# An antibody Fv against a Pseudonocardia cupin

The binder covered a surface of strands and adjoining loops on a cupin domain-containing protein from Pseudonocardia sp., where charged and polar side chains lay among hydrophobic ones. All structures and outcomes here were computed, and none was checked by experiment.

Target sequence: SGAASLHVARIAPGGTLGRHPTRQWQLFAVVEGAGWVAGPDDVRQPVEAGRAAVWKPGEEHSAGSDAGMLVVIAQSDLPPI

Starting Fv: VH: QVQLVQSGGGLVKPGGSLRLSCAASGFNISDSYLSWIRQAPGKGLEWVSDIDGIIDKIEYADFVKGRLTISRDNVKNSMYLHMNSLRVEDTAVYYCARDINRNDVWGQGTLVTVSA VL: EIVMTQSPGTLSLSPGETATLSCRASQMVLSSLLAWYQQRRGQAPRLLIYGASKRATDTPDRFRGSGSGTDFILTISRLEPEDFAVYYCQYASGKSVTFGQGTKLEIK

Co-folded model of the target and the binder:
Amino acid sequence: SGAASLHVARIAPGGTLGRHPTRQWQLFAVVEGAGWVAGPDDVRQPVEAGRAAVWKPGEEHSAGSDAGMLVVIAQSDLPPI
Amino acid sequence: QVQLVQSGGGLVKPGGSLRLSCAASGFNISDSYLSWIRQAPGKGLEWVSDIDGIIDKIEYADFVKGRLTISRDNVKNSMYLHMNSLRVEDTAVYYCARDINRNDVWGQGTLVTVSA
Amino acid sequence: EIVMTQSPGTLSLSPGETATLSCRASQMVLSSLLAWYQQRRGQAPRLLIYGASKRATDTPDRFRGSGSGTDFILTISRLEPEDFAVYYCQYASGKSVTFGQGTKLEIK
């Protein structure tokens, strides 16, 4: 069945999350700090606290932060509410 | 420069236990997706488990049934496969690898032999 | 639940020839989650193709991935001696990862 999970992660200064596709729907929400996200087109878009990205299964994505950021990541077999 | 170095294999009797180690260099395992994949002698590749790169979300293949568990030690930059209640059919070379569905860096493999 | 079936099981060819390896999914799958690996005798596998058609950093351009839906193809042009190896396709779905059973490409 499609269980949901919620996680808190800190991206260190200069850190990046390597480009790869998600296997589940993924919400990537910035709680503190700022950085960038990139979706299937690999075009970086700025994100900051209070903003989020959503990716559907199969979408390639990446993220990073020069100064560091704290994020909440939710994964589910179902689209986010 | 980027590599995964494995250790901890060996010969063990059915019902026994082992811990496999996978040490990373050139990248931080706390930012990565990591997996264990095995290959029985003369057979193909079989996925065992993975850990989602950011969040420590762990998935296991159905055949594992709690006998094999994955963990990470971010200080030592290492991943482990804790193997318990081992069976003869668990005999295989065990590989650790980076990334979930495009395993771009592989360890050298560690042989686990389960035999009476 | 998705089964990845590779064909042929063994393919015997000579250097310089073109190899065509097939990977068939038991149901429609997302191309972005499909990958191909090469395993030479005595070595760990290495990634060749991801996203069904994208070459990994060190993959020679003679390796080409194609296909979608249920049918995926790895084409290896102008075979070199080092290309004679076993090839696996892989699909990641939801909570699991599945490899095909492999195709052995051997020298004729």

Numbering is sequential along each chain and follows no antibody scheme. Binder residues are labelled heavy-chain or light-chain, and unlabelled residues belong to the target.

## The CDR3 loops and light-chain framework

Following heavy-chain D99I and light-chain Y50F/K95Y, the complex was predicted to be more stable than with the starting design. In CDR-L3, a lysine that had grazed Arg23 became a tyrosine hydrogen-bonded to Gln24. The new CDR-H3 isoleucine brushed Pro21, while the framework position lost its faint contact with Glu60. Heavy-chain Asp31 and Tyr33 also gained hydrogen bonds to target Thr16 and Arg23, respectively. No edit could be credited alone, and all three were kept.

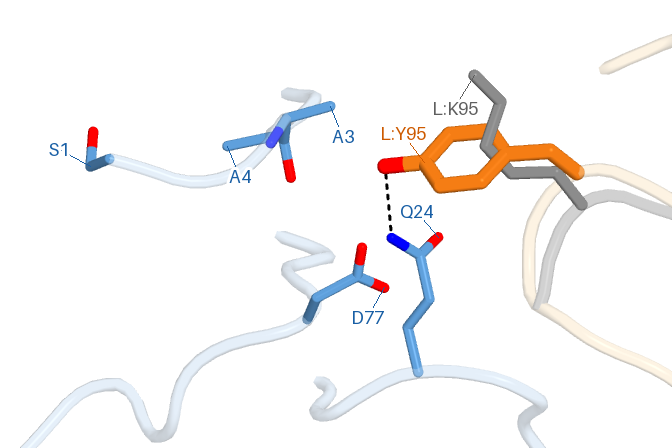
Light-chain K95Y near Ala3, Gln24 and Asp77, with the old side chain gray, the new one orange and target residues blue. In every panel, a dashed line is a polar contact in that particular model; the text counts only contacts that most of the models share.

With heavy-chain I100N, the modelled complex was likely no different in stability from that of the best design so far. This CDR-H3 position traded packing on Glu60 for glancing contacts with Arg19, His20, Pro21 and Glu60. The isoleucine stayed.

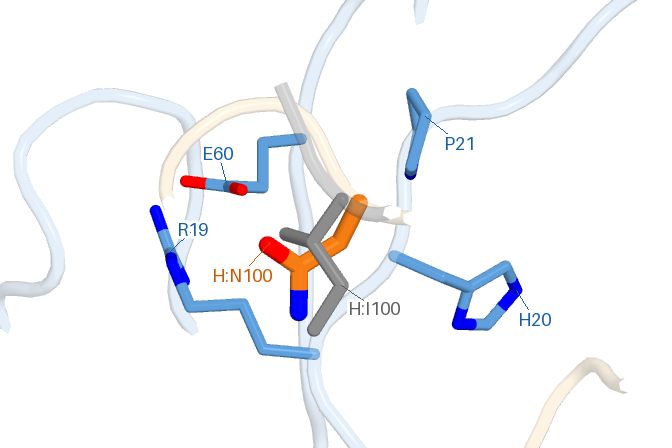
Heavy-chain I100N among Arg19, His20, Pro21 and Glu60.

## CDR-H2 and its neighbouring loops

Heavy-chain D52E was a predicted gain for binding. The CDR-H2 aspartate had only just reached His20 and Gln75, whereas glutamate hydrogen-bonded to both. Its extra methylene probably brought the same charge within bonding distance. The edit was kept.

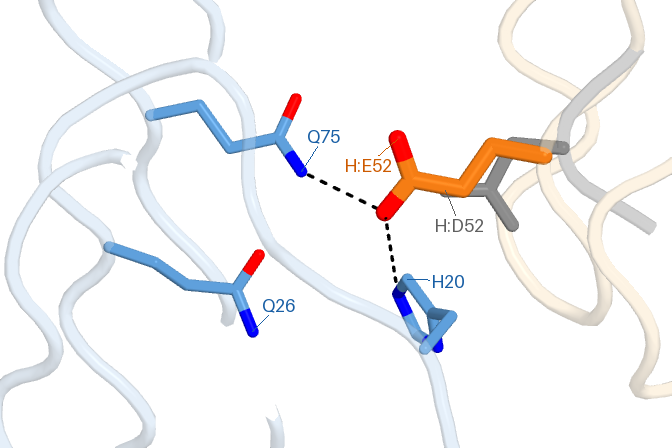
Heavy-chain D52E with His20, Gln26 and Gln75.

The heavy-chain D31T/K57N/N101G mutant's computed affinity decreased relative to the best design so far. In CDR-H1, threonine retained the backbone bond to Gly18 but lost the hydrogen bond to Thr16 and packing on Leu17. Asparagine, shorter than lysine, gave up packing on His7 and bonds to Gln24 and Gln75, and heavy-chain Glu52 also lost its Gln75 bond. In CDR-H3, glycine surrendered packing on Pro21 and bonds to Gly58 and Glu60. Its neighbours gained contacts, apparently too little to compensate, and the edits were dropped.

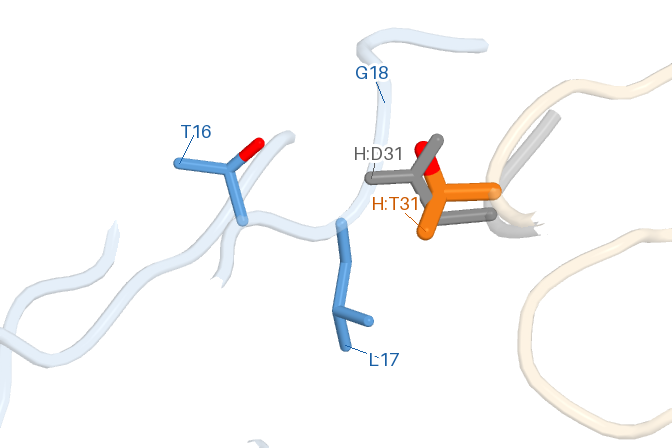
Heavy-chain D31T beside Thr16, Leu17 and Gly18.

In short, the prediction for heavy-chain N101K was likely worse binding. Lysine preserved the packing on Pro21 and the backbone bond to Glu60, but lost asparagine's hydrogen bond to the Gly58 backbone. A compact amide seemed to suit this spot better than a long cation, despite the nearby acid, and asparagine stayed.

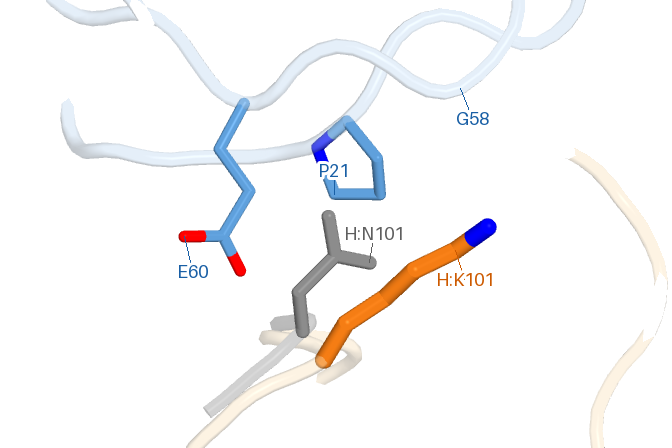
Heavy-chain N101K with Pro21, Gly58 and Glu60.

The predicted effect of heavy-chain D50N/K57M on binding, judged against the best design so far, was a reduction. Neutralizing the CDR-H2 aspartate removed its salt bridge with Arg23. Methionine still lay against His7 but could not replace lysine's bonds to Gln24 and Gln75, and heavy-chain Glu52 again lost its Gln75 bond. New salt bridges, from heavy-chain Glu59 to Arg23 and heavy-chain Arg102 to Glu60, apparently fell short. Either edit could have been responsible, and neither was kept.

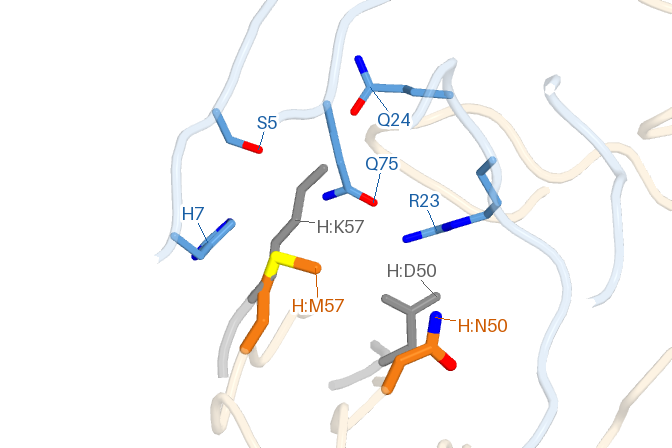
Heavy-chain D50N/K57M with His7, Arg23, Gln24 and Gln75.

Following heavy-chain E52Q/I55R, the complex was predicted to be far less stable. The glutamate had bonded to His20 and Gln75, and the isoleucine had rested against His7. The mutant could not be placed reliably on the target, so no new contacts explained the result. Losing the acid or forcing a bulky cation into a packing site were both plausible causes. Both edits were discarded.

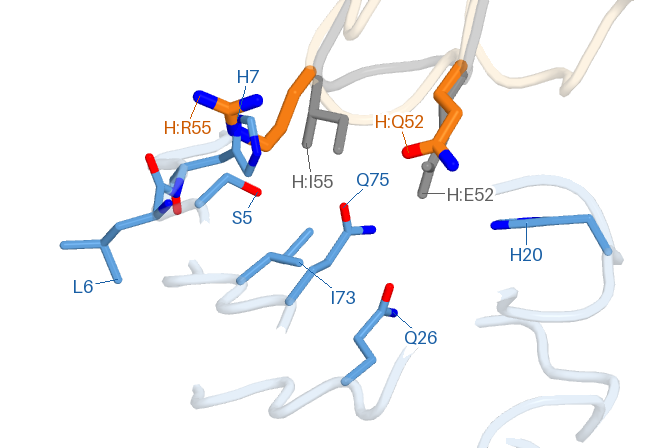
Heavy-chain E52Q/I55R laid onto the earlier design's pose, near His7, His20, Ile73 and Gln75.

## The heavy chain along Leu17 to Pro21

Heavy-chain I100N, now made alongside the retained D52E, gave a modelled complex that was likely tighter than with the best design so far. Here the isoleucine only skimmed the target, leaving no Glu60 packing to lose, and asparagine's contacts were similarly light. Heavy-chain Asn101 exchanged its earlier hydrogen bonds for a side-chain bond and packing with Glu60, while heavy-chain Asp31 gained a bond to the Gly18 backbone. The benefit may therefore have been indirect and dependent on context. The edit was carried forward.

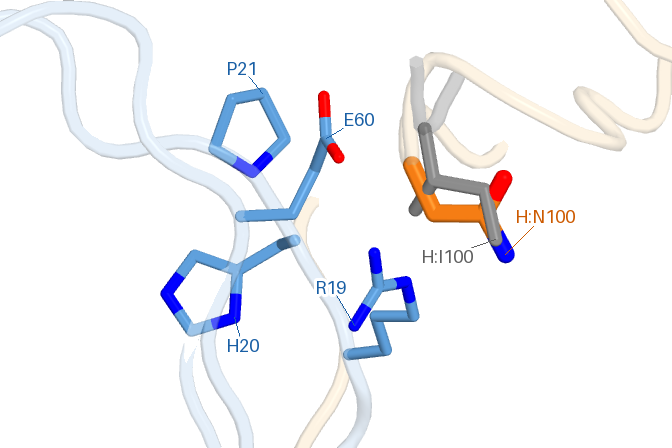
Heavy-chain I100N with Arg19, His20, Pro21 and Glu60.

Heavy-chain Y33M/G53P was a computed gain for binding. In CDR-H1, methionine lost tyrosine's hydrogen bond to Arg23 but packed against Pro21 as well as His20 and Arg23. In CDR-H2, proline met Leu17 and His20 where glycine had made no lasting contact, and may also have stiffened the loop. Heavy-chain Asn100 gained a backbone bond to Arg19, and heavy-chain Arg102 moved its salt bridge from Glu60 to Asp42. Broader nonpolar packing plausibly helped, though the edits were not tested separately. Both were kept.

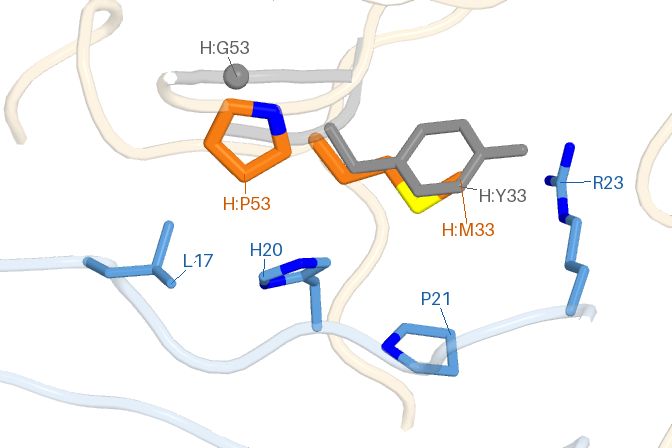
Heavy-chain Y33M/G53P with Leu17, His20, Pro21 and Arg23.

The heavy-chain R102P mutant's predicted affinity was maintained. The CDR-H3 arginine had paired with Asp42 but also pressed against the like-charged Arg19, which proline merely brushed. Losing attraction and repulsion together may have balanced out. Arginine stayed.

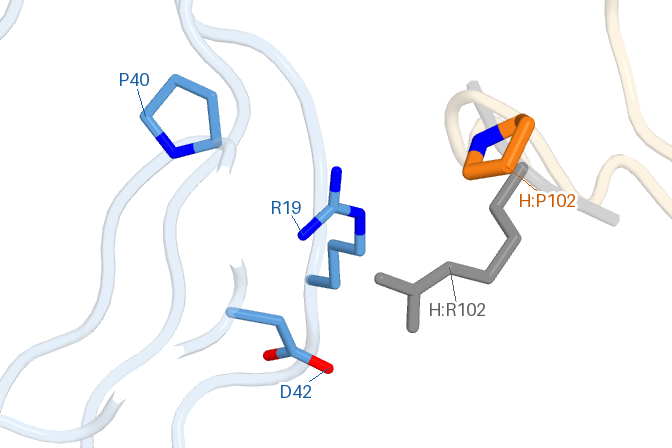
Heavy-chain R102P near Arg19, Pro40 and Asp42.

## Packing sites on both chains

For light-chain A92L, the prediction came down to likely no change in binding. The larger CDR-L3 side chain reached Pro21 as well as Arg23, but heavy-chain Met33 and light-chain Leu33 stopped packing against Arg23. Contact seemed mostly redistributed, and alanine was retained.

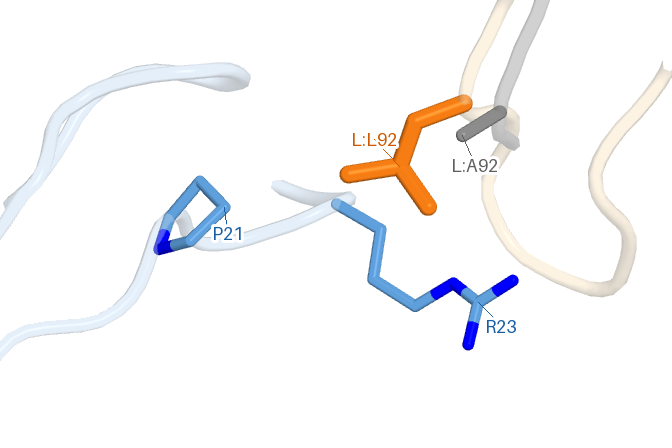
Light-chain A92L beside Pro21 and Arg23.

Judged against the best design so far, the computed effect of heavy-chain I54V on binding was neutral. The smaller CDR-H2 residue lost Ala9 but held Leu17, suggesting that the Ala9 contact mattered little. The edit was not adopted.

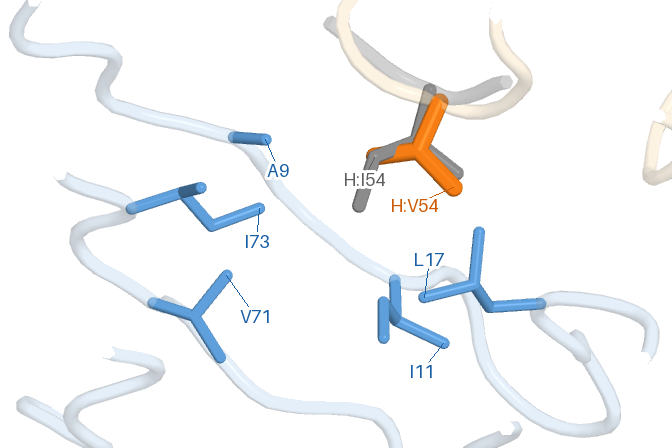
Heavy-chain I54V among Ala9, Ile11, Leu17, Val71 and Ile73.

Following the light-chain reversion F50Y, the modelled complex was about equally stable. Either ring at this framework position lay against Glu60, so the hydroxyl appeared dispensable. Phenylalanine stayed.

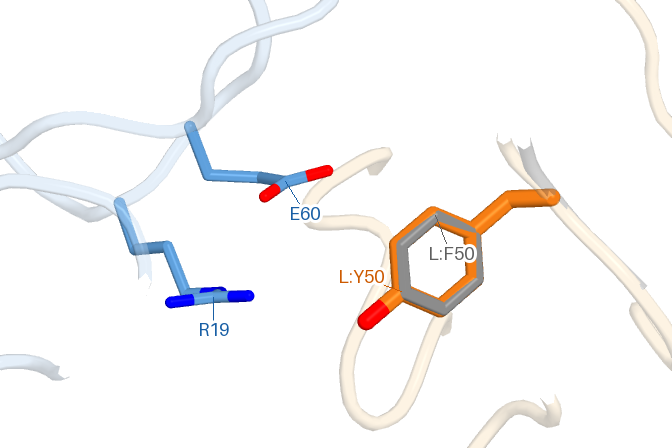
Light-chain F50Y with Arg19 and Glu60.

## Around His7 and Gln75

The complex bearing heavy-chain E52D/I55F/R102P was, by prediction, likely looser than with the best design so far. Aspartate lost the bond to Gln75, as did heavy-chain Lys57. Phenylalanine added Ile73 to the existing His7 packing, and proline again gave up the Asp42 salt bridge. The earlier single edits pointed to the shortened acid as a cause, although phenylalanine's role was unresolved. None was kept.

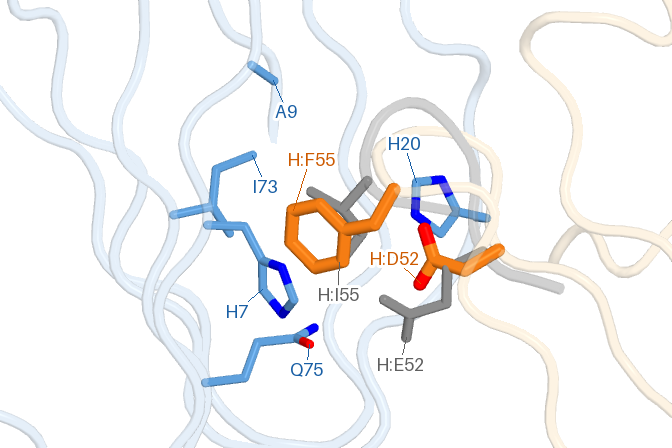
Heavy-chain E52D/I55F with His7, His20, Ile73 and Gln75.

Heavy-chain K57R with light-chain S93Y/Y95V was predicted to be binding-neutral. Arginine preserved the bonds to Gln24 and Gln75, added one to Ser5 and lay against His7. In CDR-L3, the new tyrosine packed against Asp77 where serine had grazed Arg23, while valine forfeited the old tyrosine's bond to Gln24. Gains and losses may have cancelled, and the edits were left out.

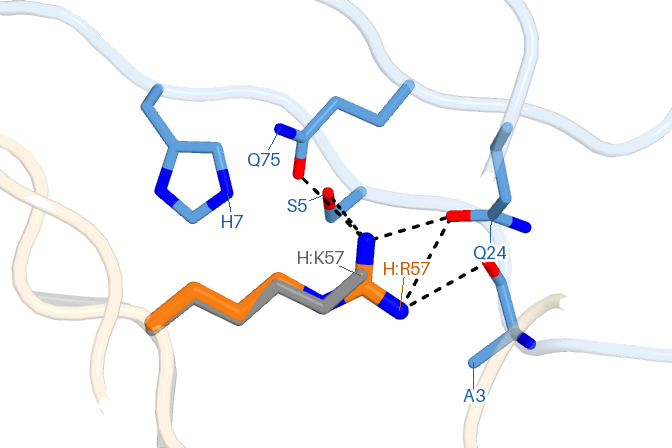
Heavy-chain K57R with Ser5, His7, Gln24 and Gln75.

## The whole interface

The best design overall carried heavy-chain Y33M/D52E/G53P/D99I/I100N and light-chain Y50F/K95Y. It was predicted to bind far better than the start, with a confidently modelled interface.

Final Fv: VH: QVQLVQSGGGLVKPGGSLRLSCAASGFNISDSMLSWIRQAPGKGLEWVSDIEPIIDKIEYADFVKGRLTISRDNVKNSMYLHMNSLRVEDTAVYYCARINNRNDVWGQGTLVTVSA VL: EIVMTQSPGTLSLSPGETATLSCRASQMVLSSLLAWYQQRRGQAPRLLIFGASKRATDTPDRFRGSGSGTDFILTISRLEPEDFAVYYCQYASGYSVTFGQGTKLEIK

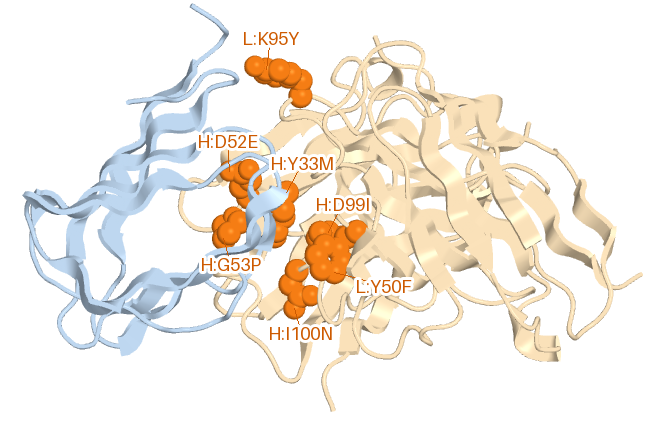
The final complex, with the target pale blue, the binder pale orange and side chains that differ from the start as orange spheres.

The predictions favored long polar side chains facing Gln24 and Gln75: glutamate at heavy-chain 52 and a donor such as lysine, or perhaps arginine, at heavy-chain 57. Light-chain Tyr95 also bonded to Gln24, while heavy-chain Asp50 paired with Arg23 and heavy-chain Asp31 held Thr16 and Gly18, though none of these three was tested alone.

Across His7, Leu17, His20 and Pro21, the favored design offered nonpolar packing from heavy-chain Met33, Pro53, Ile54, Ile55 and Ile99. Near Arg19 and Glu60, it used compact amides at heavy-chain 100 and 101. Extra bulk at light-chain 92 or a hydroxyl at light-chain 50 brought no expected benefit.

The predictions argued against lysine at heavy-chain 101 and a shorter acid at heavy-chain 52. Less certainly, because the edits came in groups, they also argued against neutralizing heavy-chain 50 or 52, placing arginine at heavy-chain 55, or making heavy-chain 57 short or nonpolar.